# Design review: a minibinder against a YCII-related protein

The target is a YCII-related domain-containing protein from Enterobacterales, and the sequence used may be one domain of it.

Target sequence: MLHAITLEYAGTKHELEKYIDAHKKWLAENIKQGRVVFAGPLEDGTGGFILAHGTESAAVVEMLSDDPFVHQGLVRVEIKTIEPAICSGHFYAGWAGEAKSL

The site combines a helical surface with a neighboring strand and loops. The binder is a helical miniprotein of 70 residues.

Starting binder: SKDEYNLRKKAIANLLALANAPKPDEKLKKRVKKLLKKLSPSSKSKVFKKMKKILSPEKREKIIKILKSQ

Predicted structure:
Amino acid sequence: MLHAITLEYAGTKHELEKYIDAHKKWLAENIKQGRVVFAGPLEDGTGGFILAHGTESAAVVEMLSDDPFVHQGLVRVEIKTIEPAICSGHFYAGWAGEAKSL
Amino acid sequence: SKDEYNLRKKAIANLLALANAPKPDEKLKKRVKKLLKKLSPSSKSKVFKKMKKILSPEKREKIIKILKSQ
Repeated sequence: MLHAITLEYAGTKHELEKYIDAHKKWLAENIKQGRVVFAGPLEDGTGGFILAHGTESAAVVEMLSDDPFVHQGLVRVEIKTIEPAICSGHFYAGWAGEAKSL
Repeated sequence: SKDEYNLRKKAIANLLALANAPKPDEKLKKRVKKLLKKLSPSSKSKVFKKMKKILSPEKREKIIKILKSQ
């Protein structure tokens, strides 16, 4: 399963700046552990996006509860869980589930 | 306390999962209710105050409806 996570900023710029380094450290650790595929800021500046990989939604929400932004109530969280059906041949097979590579 | 802090954190995570579940999930609902019963009234208030910040109005209403059902 892949989990599409949108974090919409709800805190002030000052509050977010307070926790941004801890947030980045949390992201880096979860990338190293294979739980996060990629993350990046939304182009419109309203927040960030995280693509997570895992078999269970419980593991994803536990990971999110450790994000300093979530823990401090500085972001609004939306999660959509996806069963991969089709992917590029360049997409790592370990994240693709049973998706058909085209 | 650290134990109460960790229990609030676990409650927040499970409420997030419940709010974002695509279908009714009775096992998760029961787990959430059990966690909330373990919290003091002040901790329960802190949890729901946080959920108000991190959930959309629609997701907040979903949670309220689920938790009021048997």

At the start, binder Tyr5 and Lys50 meet target His71, binder Leu16 and Ala17 rest against target Val61, and binder Asn20 and Ile54 hydrogen-bond to the backbone of the target strand. All structures here, and all verdicts on whether a mutation helps, harms or maintains binding, are computed rather than measured. Each variant is made by mutating the running best, initially the starting binder.

## 1. Binder position 16

Leucine 16 to tyrosine comes out behind the starting binder in the prediction. The leucine lies against target Val61 and Val77, whereas the variant cannot be placed reliably. A larger ring with a polar tip may fit poorly between these valines.

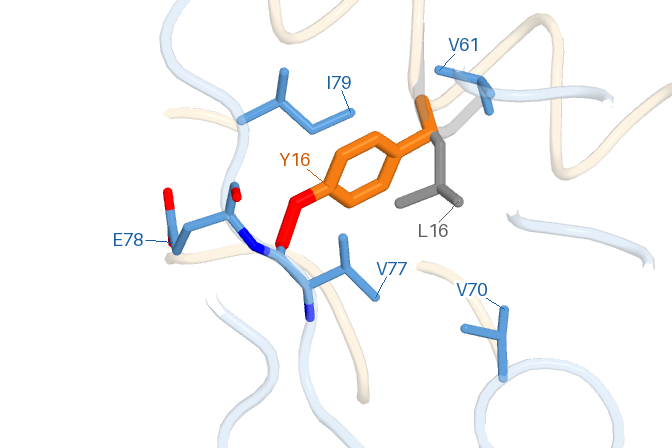
Leucine 16 to tyrosine is shown near target Val61 and Val77, with the old side chain gray, the new one orange and target residues blue. These views use one predicted model apiece and draw its polar contacts as dashes; the text counts only contacts that most of the models share.

## 2. Binder positions 13, 16 and 54

Alanine 13 to valine, leucine 16 to asparagine and isoleucine 54 to methionine together fall behind in the prediction. No dependable complex emerges. Losing the leucine's nonpolar contact with target Val61 and Val77 is one plausible cause, though the mutations are not separated.

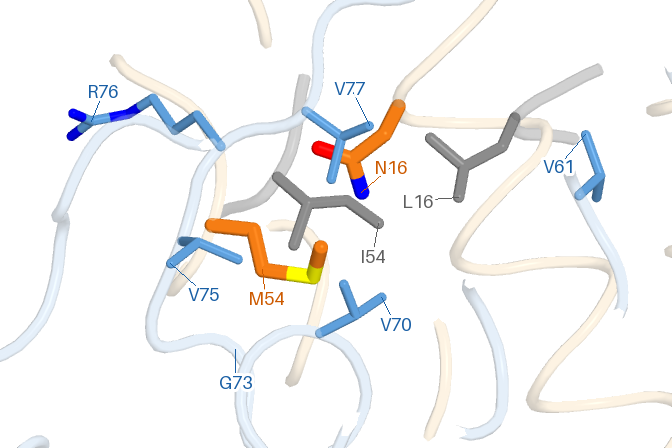
Isoleucine 54 to methionine and leucine 16 to asparagine appear with target Val61, Val70 and Val77.

## 3. Binder positions 5, 9, 13 and 50

This variant combines tyrosine 5 to aspartate, lysine 9 to arginine, alanine 13 to aspartate and lysine 50 to methionine. The prediction puts it behind and leaves its placement uncertain. Three of the replaced residues touch target His71, and the new aspartates may be repelled by target Glu62 and Asp66.

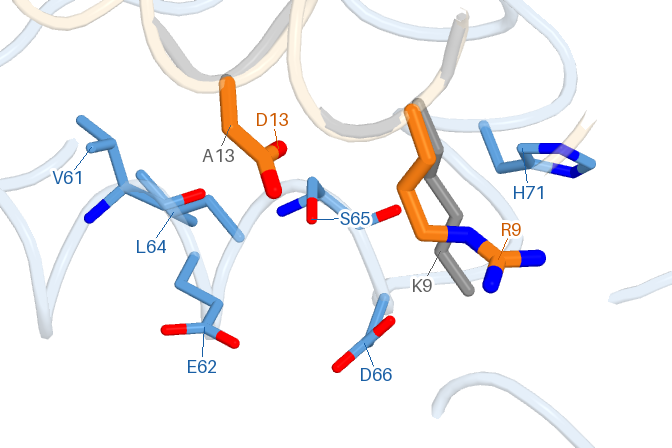
Lysine 9 to arginine and alanine 13 to aspartate are laid onto the earlier pose beside target Glu62, Ser65 and Asp66.

## 4. Binder position 55

Leucine 55 to lysine comes out behind in the prediction. This loop leucine only grazes target Arg76, so its contacts do not readily explain why the variant lacks a reliable pose.

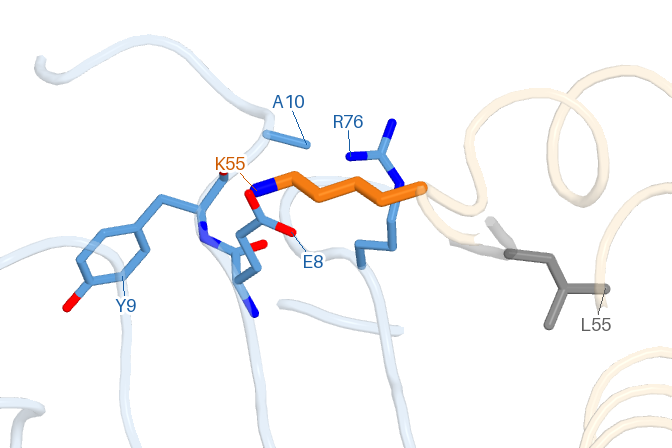
Leucine 55 to lysine is overlaid on the earlier pose near target Ala10 and Arg76.

## 5. Binder position 20

Asparagine 20 to histidine comes out far ahead in the prediction and becomes the running best. The asparagine touches target Ile79 and hydrogen-bonds to its backbone. Histidine keeps both interactions, adds a bond to the backbone of target Val77 and lies against target Glu78. Its ring probably suits the strand by offering both hydrogen-bonding nitrogens and a flat packing face. Elsewhere, binder Ala13 settles against target Val61, and binder Ser56 bonds to target Glu78.

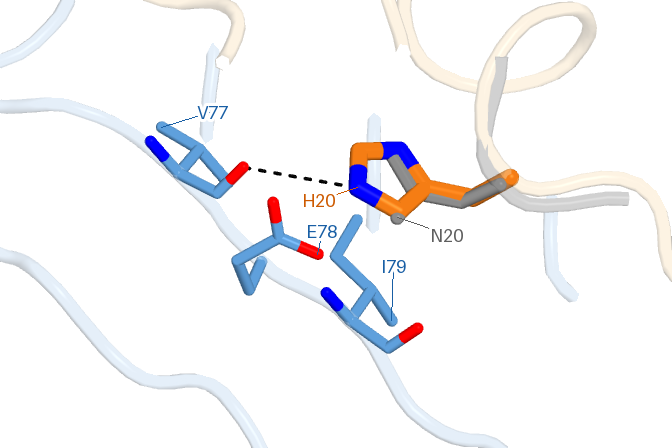
Asparagine 20 to histidine is drawn with target Val77, Glu78 and Ile79.

## 6. Binder positions 9, 50 and 53

With lysine 9 to aspartate, lysine 50 to glutamine and lysine 53 to histidine, the design drops far behind in the prediction. The lysines contact target Asp66, His71 and Gly73, respectively, and the variant has no trustworthy placement. Replacing the salt bridge to Asp66 with two like charges may contribute.

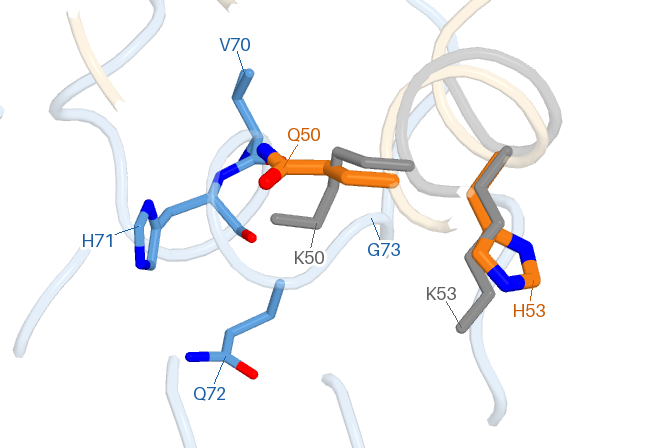
Lysine 50 to glutamine and lysine 53 to histidine appear beside target His71, Gln72 and Gly73.

## 7. Binder positions 13, 50 and 54

Alanine 13 to threonine, lysine 50 to arginine and isoleucine 54 to valine finish far behind in the prediction. The complex is too uncertain to show new contacts. Binder Ala13 sits against target Val61, where a branched threonine might crowd the interface, but either other mutation could be responsible.

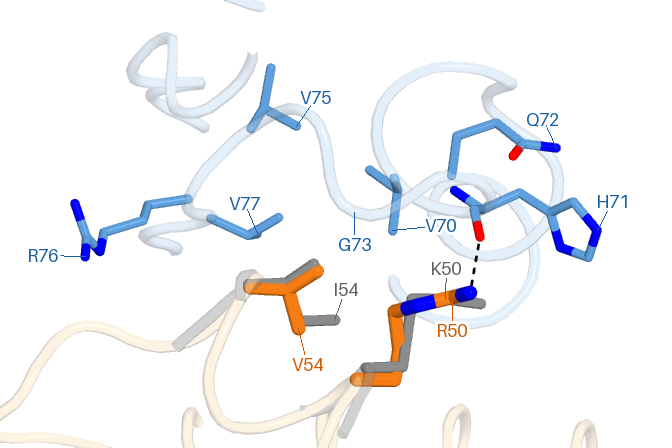
Isoleucine 54 to valine and lysine 50 to arginine are shown with target Val70, His71 and Val77.

## 8. Binder positions 9, 17 and 53

Lysine 9 to tyrosine, alanine 17 to tyrosine and lysine 53 to tyrosine leave the variant far behind in the prediction. No convincing pose results. The charge that pairs with target Asp66 is gone, and the rings may be too bulky beside target Val61 and Gly73.

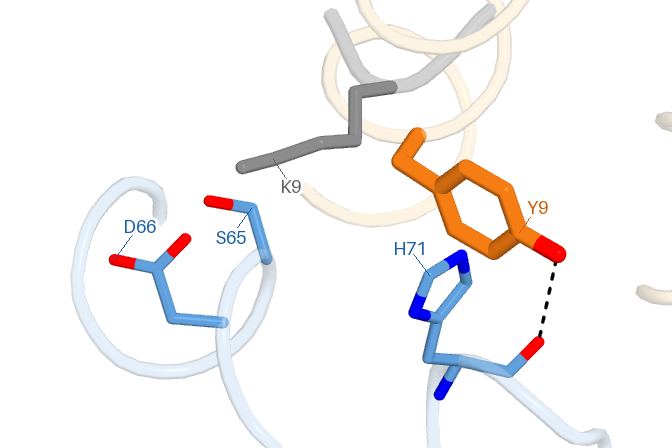
Lysine 9 to tyrosine is drawn near target Ser65, Asp66 and His71.

## 9. Binder positions 9, 50 and 54

The mutations are lysine 9 to arginine, lysine 50 to isoleucine and isoleucine 54 to leucine. They come out far ahead in the prediction, and all enter the running best.

Arginine keeps the salt bridge to target Asp66, adds one to Glu62 and hydrogen-bonds to Ser65, as its broad guanidinium group allows. Binder Leu54 retains the backbone bond to target Val77 and adds nonpolar contact with Val70 and Val75. These gains apparently outweigh the hydrogen bonds lost between binder Lys50 and target His71, and between binder Ser56 and target Glu78.

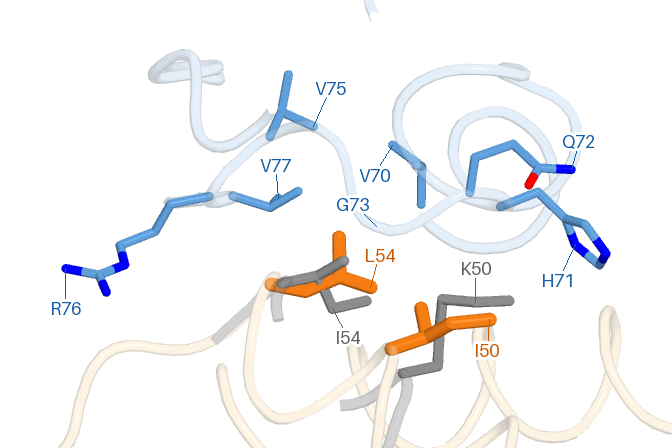
Isoleucine 54 to leucine and lysine 50 to isoleucine appear with target Val70, His71 and Val75.

## 10. Binder positions 13, 20 and 54

Alanine 13 to methionine, histidine 20 to isoleucine and leucine 54 to aspartate land far behind in the prediction. Without a reliable pose, the causes are inferred: isoleucine cannot reproduce histidine's hydrogen bonds to the target strand, and aspartate brings a charge beside target Val70 and Val75.

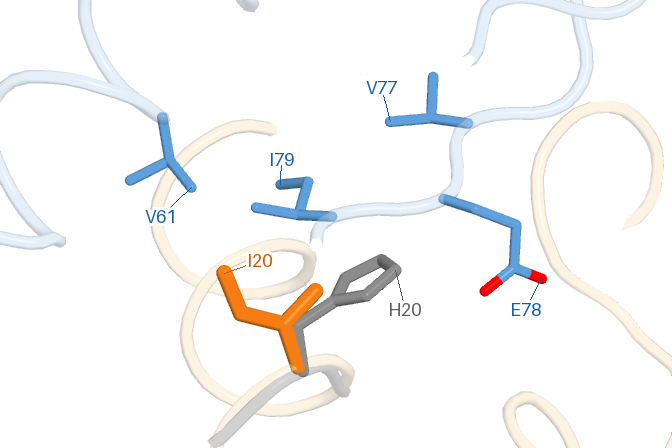
Histidine 20 to isoleucine is laid onto the earlier pose near target Val77, Glu78 and Ile79.

## 11. Binder positions 5, 12, 53 and 54

This variant carries tyrosine 5 to phenylalanine, isoleucine 12 to proline, lysine 53 to alanine and leucine 54 to glutamine. In the prediction it is far behind. Glutamine trades leucine's packing for a bond to the backbone of target Val70. Binder positions 5 and 53 loosen from target His71 and Gly73, and binder Arg9 loses target Glu62 and Ser65. Despite some new packing elsewhere, proline may also distort the binder's first helix.

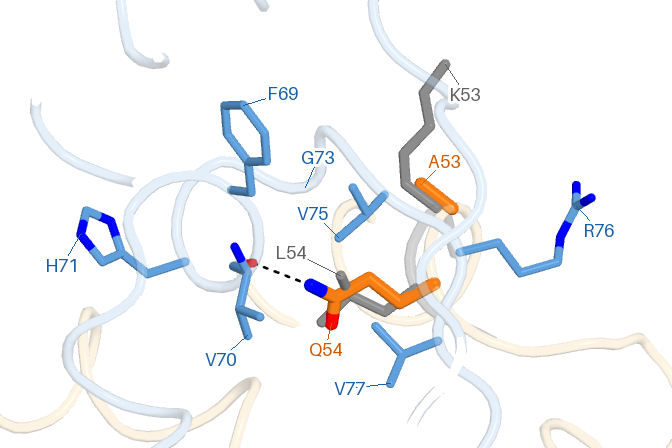
Leucine 54 to glutamine and lysine 53 to alanine are shown with target Val70, Gly73 and Val77.

## 12. Binder position 44

Lysine 44 to arginine comes out about level in the prediction and is not carried forward. Neither side chain makes lasting contact with the target, and the charge is unchanged.

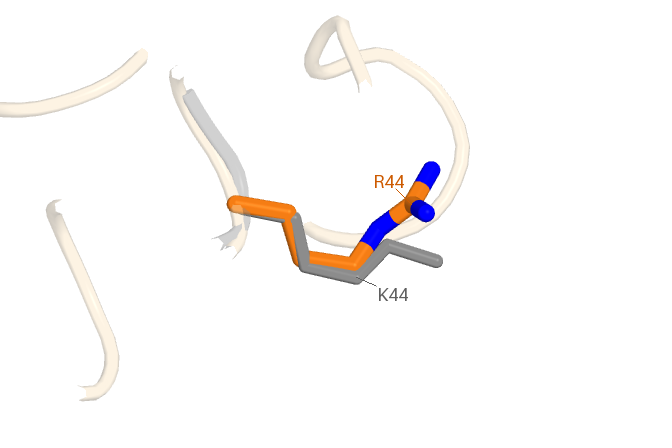
Lysine 44 to arginine is shown with no target residue close enough to draw.

## 13. Binder positions 17, 28 and 32

Alanine 17 to leucine, leucine 28 to alanine and valine 32 to leucine move ahead in the prediction, giving a new running best. Where alanine reaches only target Val61, binder Leu17 also covers target Ser57 and Ala58. Binder Lys53 gains a bond to the backbone of target Ala10, and binder Ile12 and Ile50 add packing. The wider coverage probably helps, though positions 28 and 32, off the interface in the second helix, could act through the fold.

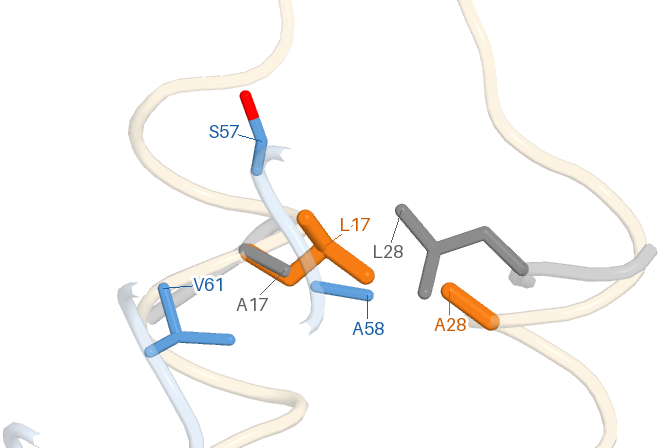
Alanine 17 to leucine and leucine 28 to alanine are drawn with target Ser57, Ala58 and Val61.

## 14. Binder positions 5, 8, 20 and 56

Together, tyrosine 5 to leucine, arginine 8 to asparagine, histidine 20 to phenylalanine and serine 56 to glutamine come out behind in the prediction. Phenylalanine still lies along the target strand but cannot hydrogen-bond to Ile79 as histidine does. Binder positions 5 and 8 leave target His71, and binder Arg9 shifts toward it from target Glu62 and Ser65. New contact between binder Gln56 and target Arg76 seems insufficient to compensate.

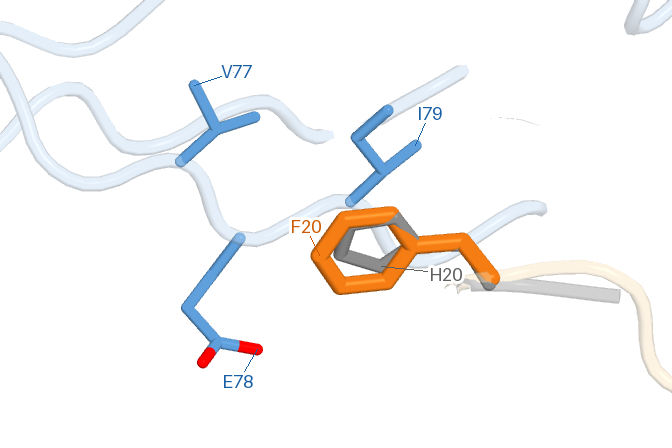
Histidine 20 to phenylalanine appears beside target Val77, Glu78 and Ile79.

## 15. Binder positions 8, 20 and 55

Arginine 8 to lysine, histidine 20 to arginine and leucine 55 to valine put the design behind in the prediction. Binder Arg20 bonds to target Ser57 and Thr81 instead of the Ile79 backbone. Binder Lys8 gains contact with target His71, while binder Arg9 loses its salt bridge to target Asp66. Giving up the bond to the strand may be the more costly change.

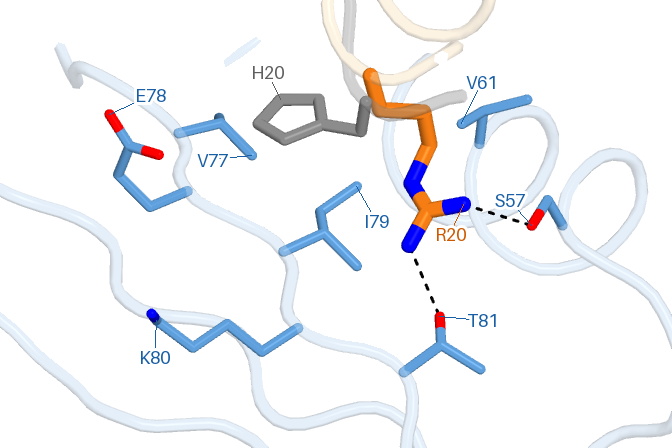
Histidine 20 to arginine is shown with target Ser57, Ile79 and Thr81.

## 16. Binder positions 8, 39, 46 and 54

Here the mutations are arginine 8 to isoleucine, leucine 39 to methionine, lysine 46 to arginine and leucine 54 to asparagine. The variant comes out ahead in the prediction and becomes the running best.

Asparagine keeps the backbone bond to target Val77 and exchanges leucine's packing on Val70 for hydrogen bonds to the backbones of Val70 and Val75. A short amide seems well sized for these polar groups. Binder Ile8 rests against target His71, binder Arg46 only brushes target Gln72, and binder Met39 stays off the interface. Target Asp66 gains a bond from binder Tyr5 but loses its salt bridge to binder Arg9. No single mutation can take the credit.

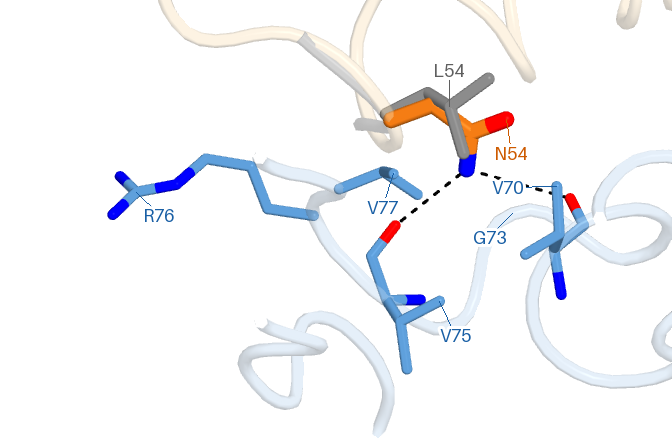
Leucine 54 to asparagine is drawn with target Val70, Val75 and Val77.

## 17. Binder positions 9, 50 and 55

Arginine 9 to tryptophan, isoleucine 50 to valine and leucine 55 to methionine fall far behind in the prediction. The variant finds no dependable placement. Since binder Ile50 and Leu55 hardly touch the target, losing arginine's bonds to target Glu62 and Ser65 is the likeliest cause, though it is not isolated.

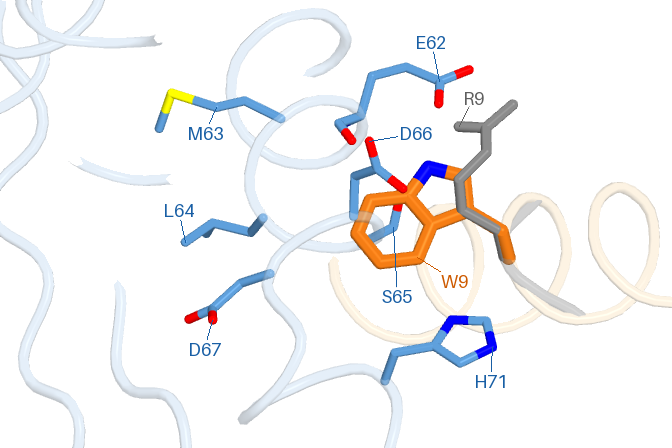
Arginine 9 to tryptophan is overlaid on the earlier pose near target Glu62, Ser65 and Asp66.

## 18. Binder positions 5, 13 and 53

With tyrosine 5 to phenylalanine, alanine 13 to glycine and lysine 53 to isoleucine, the variant comes out behind in the prediction. The mutations remove, respectively, a hydrogen bond to target Asp66, packing against target Val61 and Glu62, and a bond to the backbone of target Ala10. Binder Arg9 regains its salt bridge to target Asp66 but loses its bonds to Glu62 and Ser65. Any of these losses could matter.

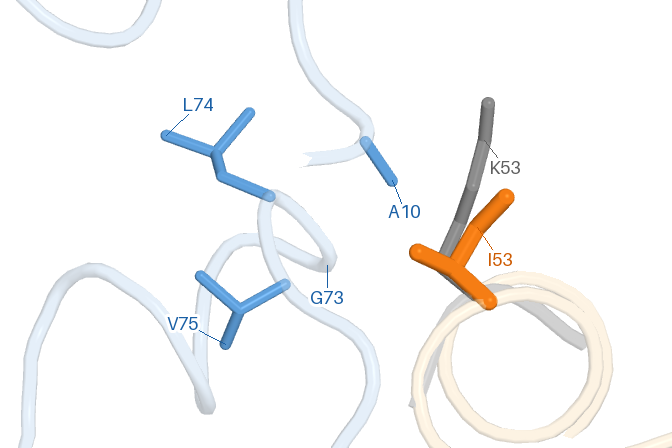
Lysine 53 to isoleucine appears near target Ala10 and Gly73.

## The overall best design

Variant 16 is the overall best, far ahead of the start in the prediction and with a confidently modelled interface. It carries the mutations of variants 5, 9, 13 and 16, with asparagine superseding leucine at position 54.

Final binder: SKDEYNLIRKAIANLLLLAHAPKPDEKAKKRLKKLLKKMSPSSKSRVFKIMKKNLSPEKREKIIKILKSQ

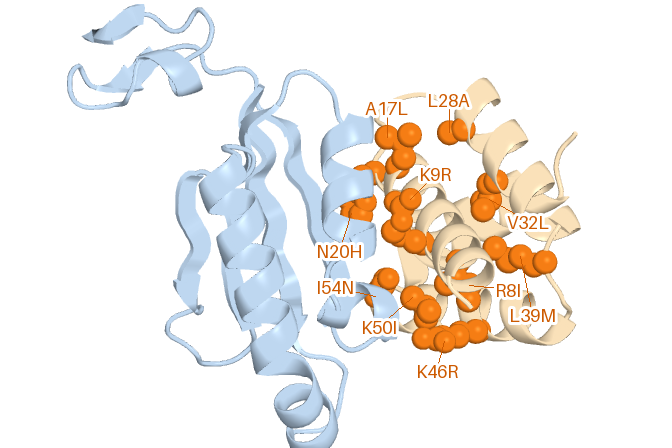
The whole final complex shows the target in pale blue, the binder in pale orange and side chains that differ from the start as orange spheres.

## What this target wants from a binder

The predictions favor hydrogen bonds to the backbone in and beside the target strand. Binder His20, which reaches target Val77 and Ile79, is the only gain traced to a single mutation. At binder position 54, both leucine for packing and asparagine for hydrogen bonding occur in variants that come out ahead. Binder Lys53 bonds to target Ala10, and binder Lys59, never mutated, pairs with target Glu78.

On the helical surface, they favor arginine at binder position 9, facing target Glu62, Ser65 and Asp66, although the Asp66 salt bridge itself appears dispensable. A small Ala13 and aliphatic Leu16 and Leu17 on the binder surround target Val61, while binder Tyr5, Ile8 and Ile12 cover target His71.

The predictions disfavor tyrosine at binder position 16 and lysine at 55, each tested alone. With less certainty, because the mutations come in groups, they also weigh against replacing binder Tyr5, Ala13, His20 or Lys53, removing the positive charge at position 9, or putting proline in the first helix.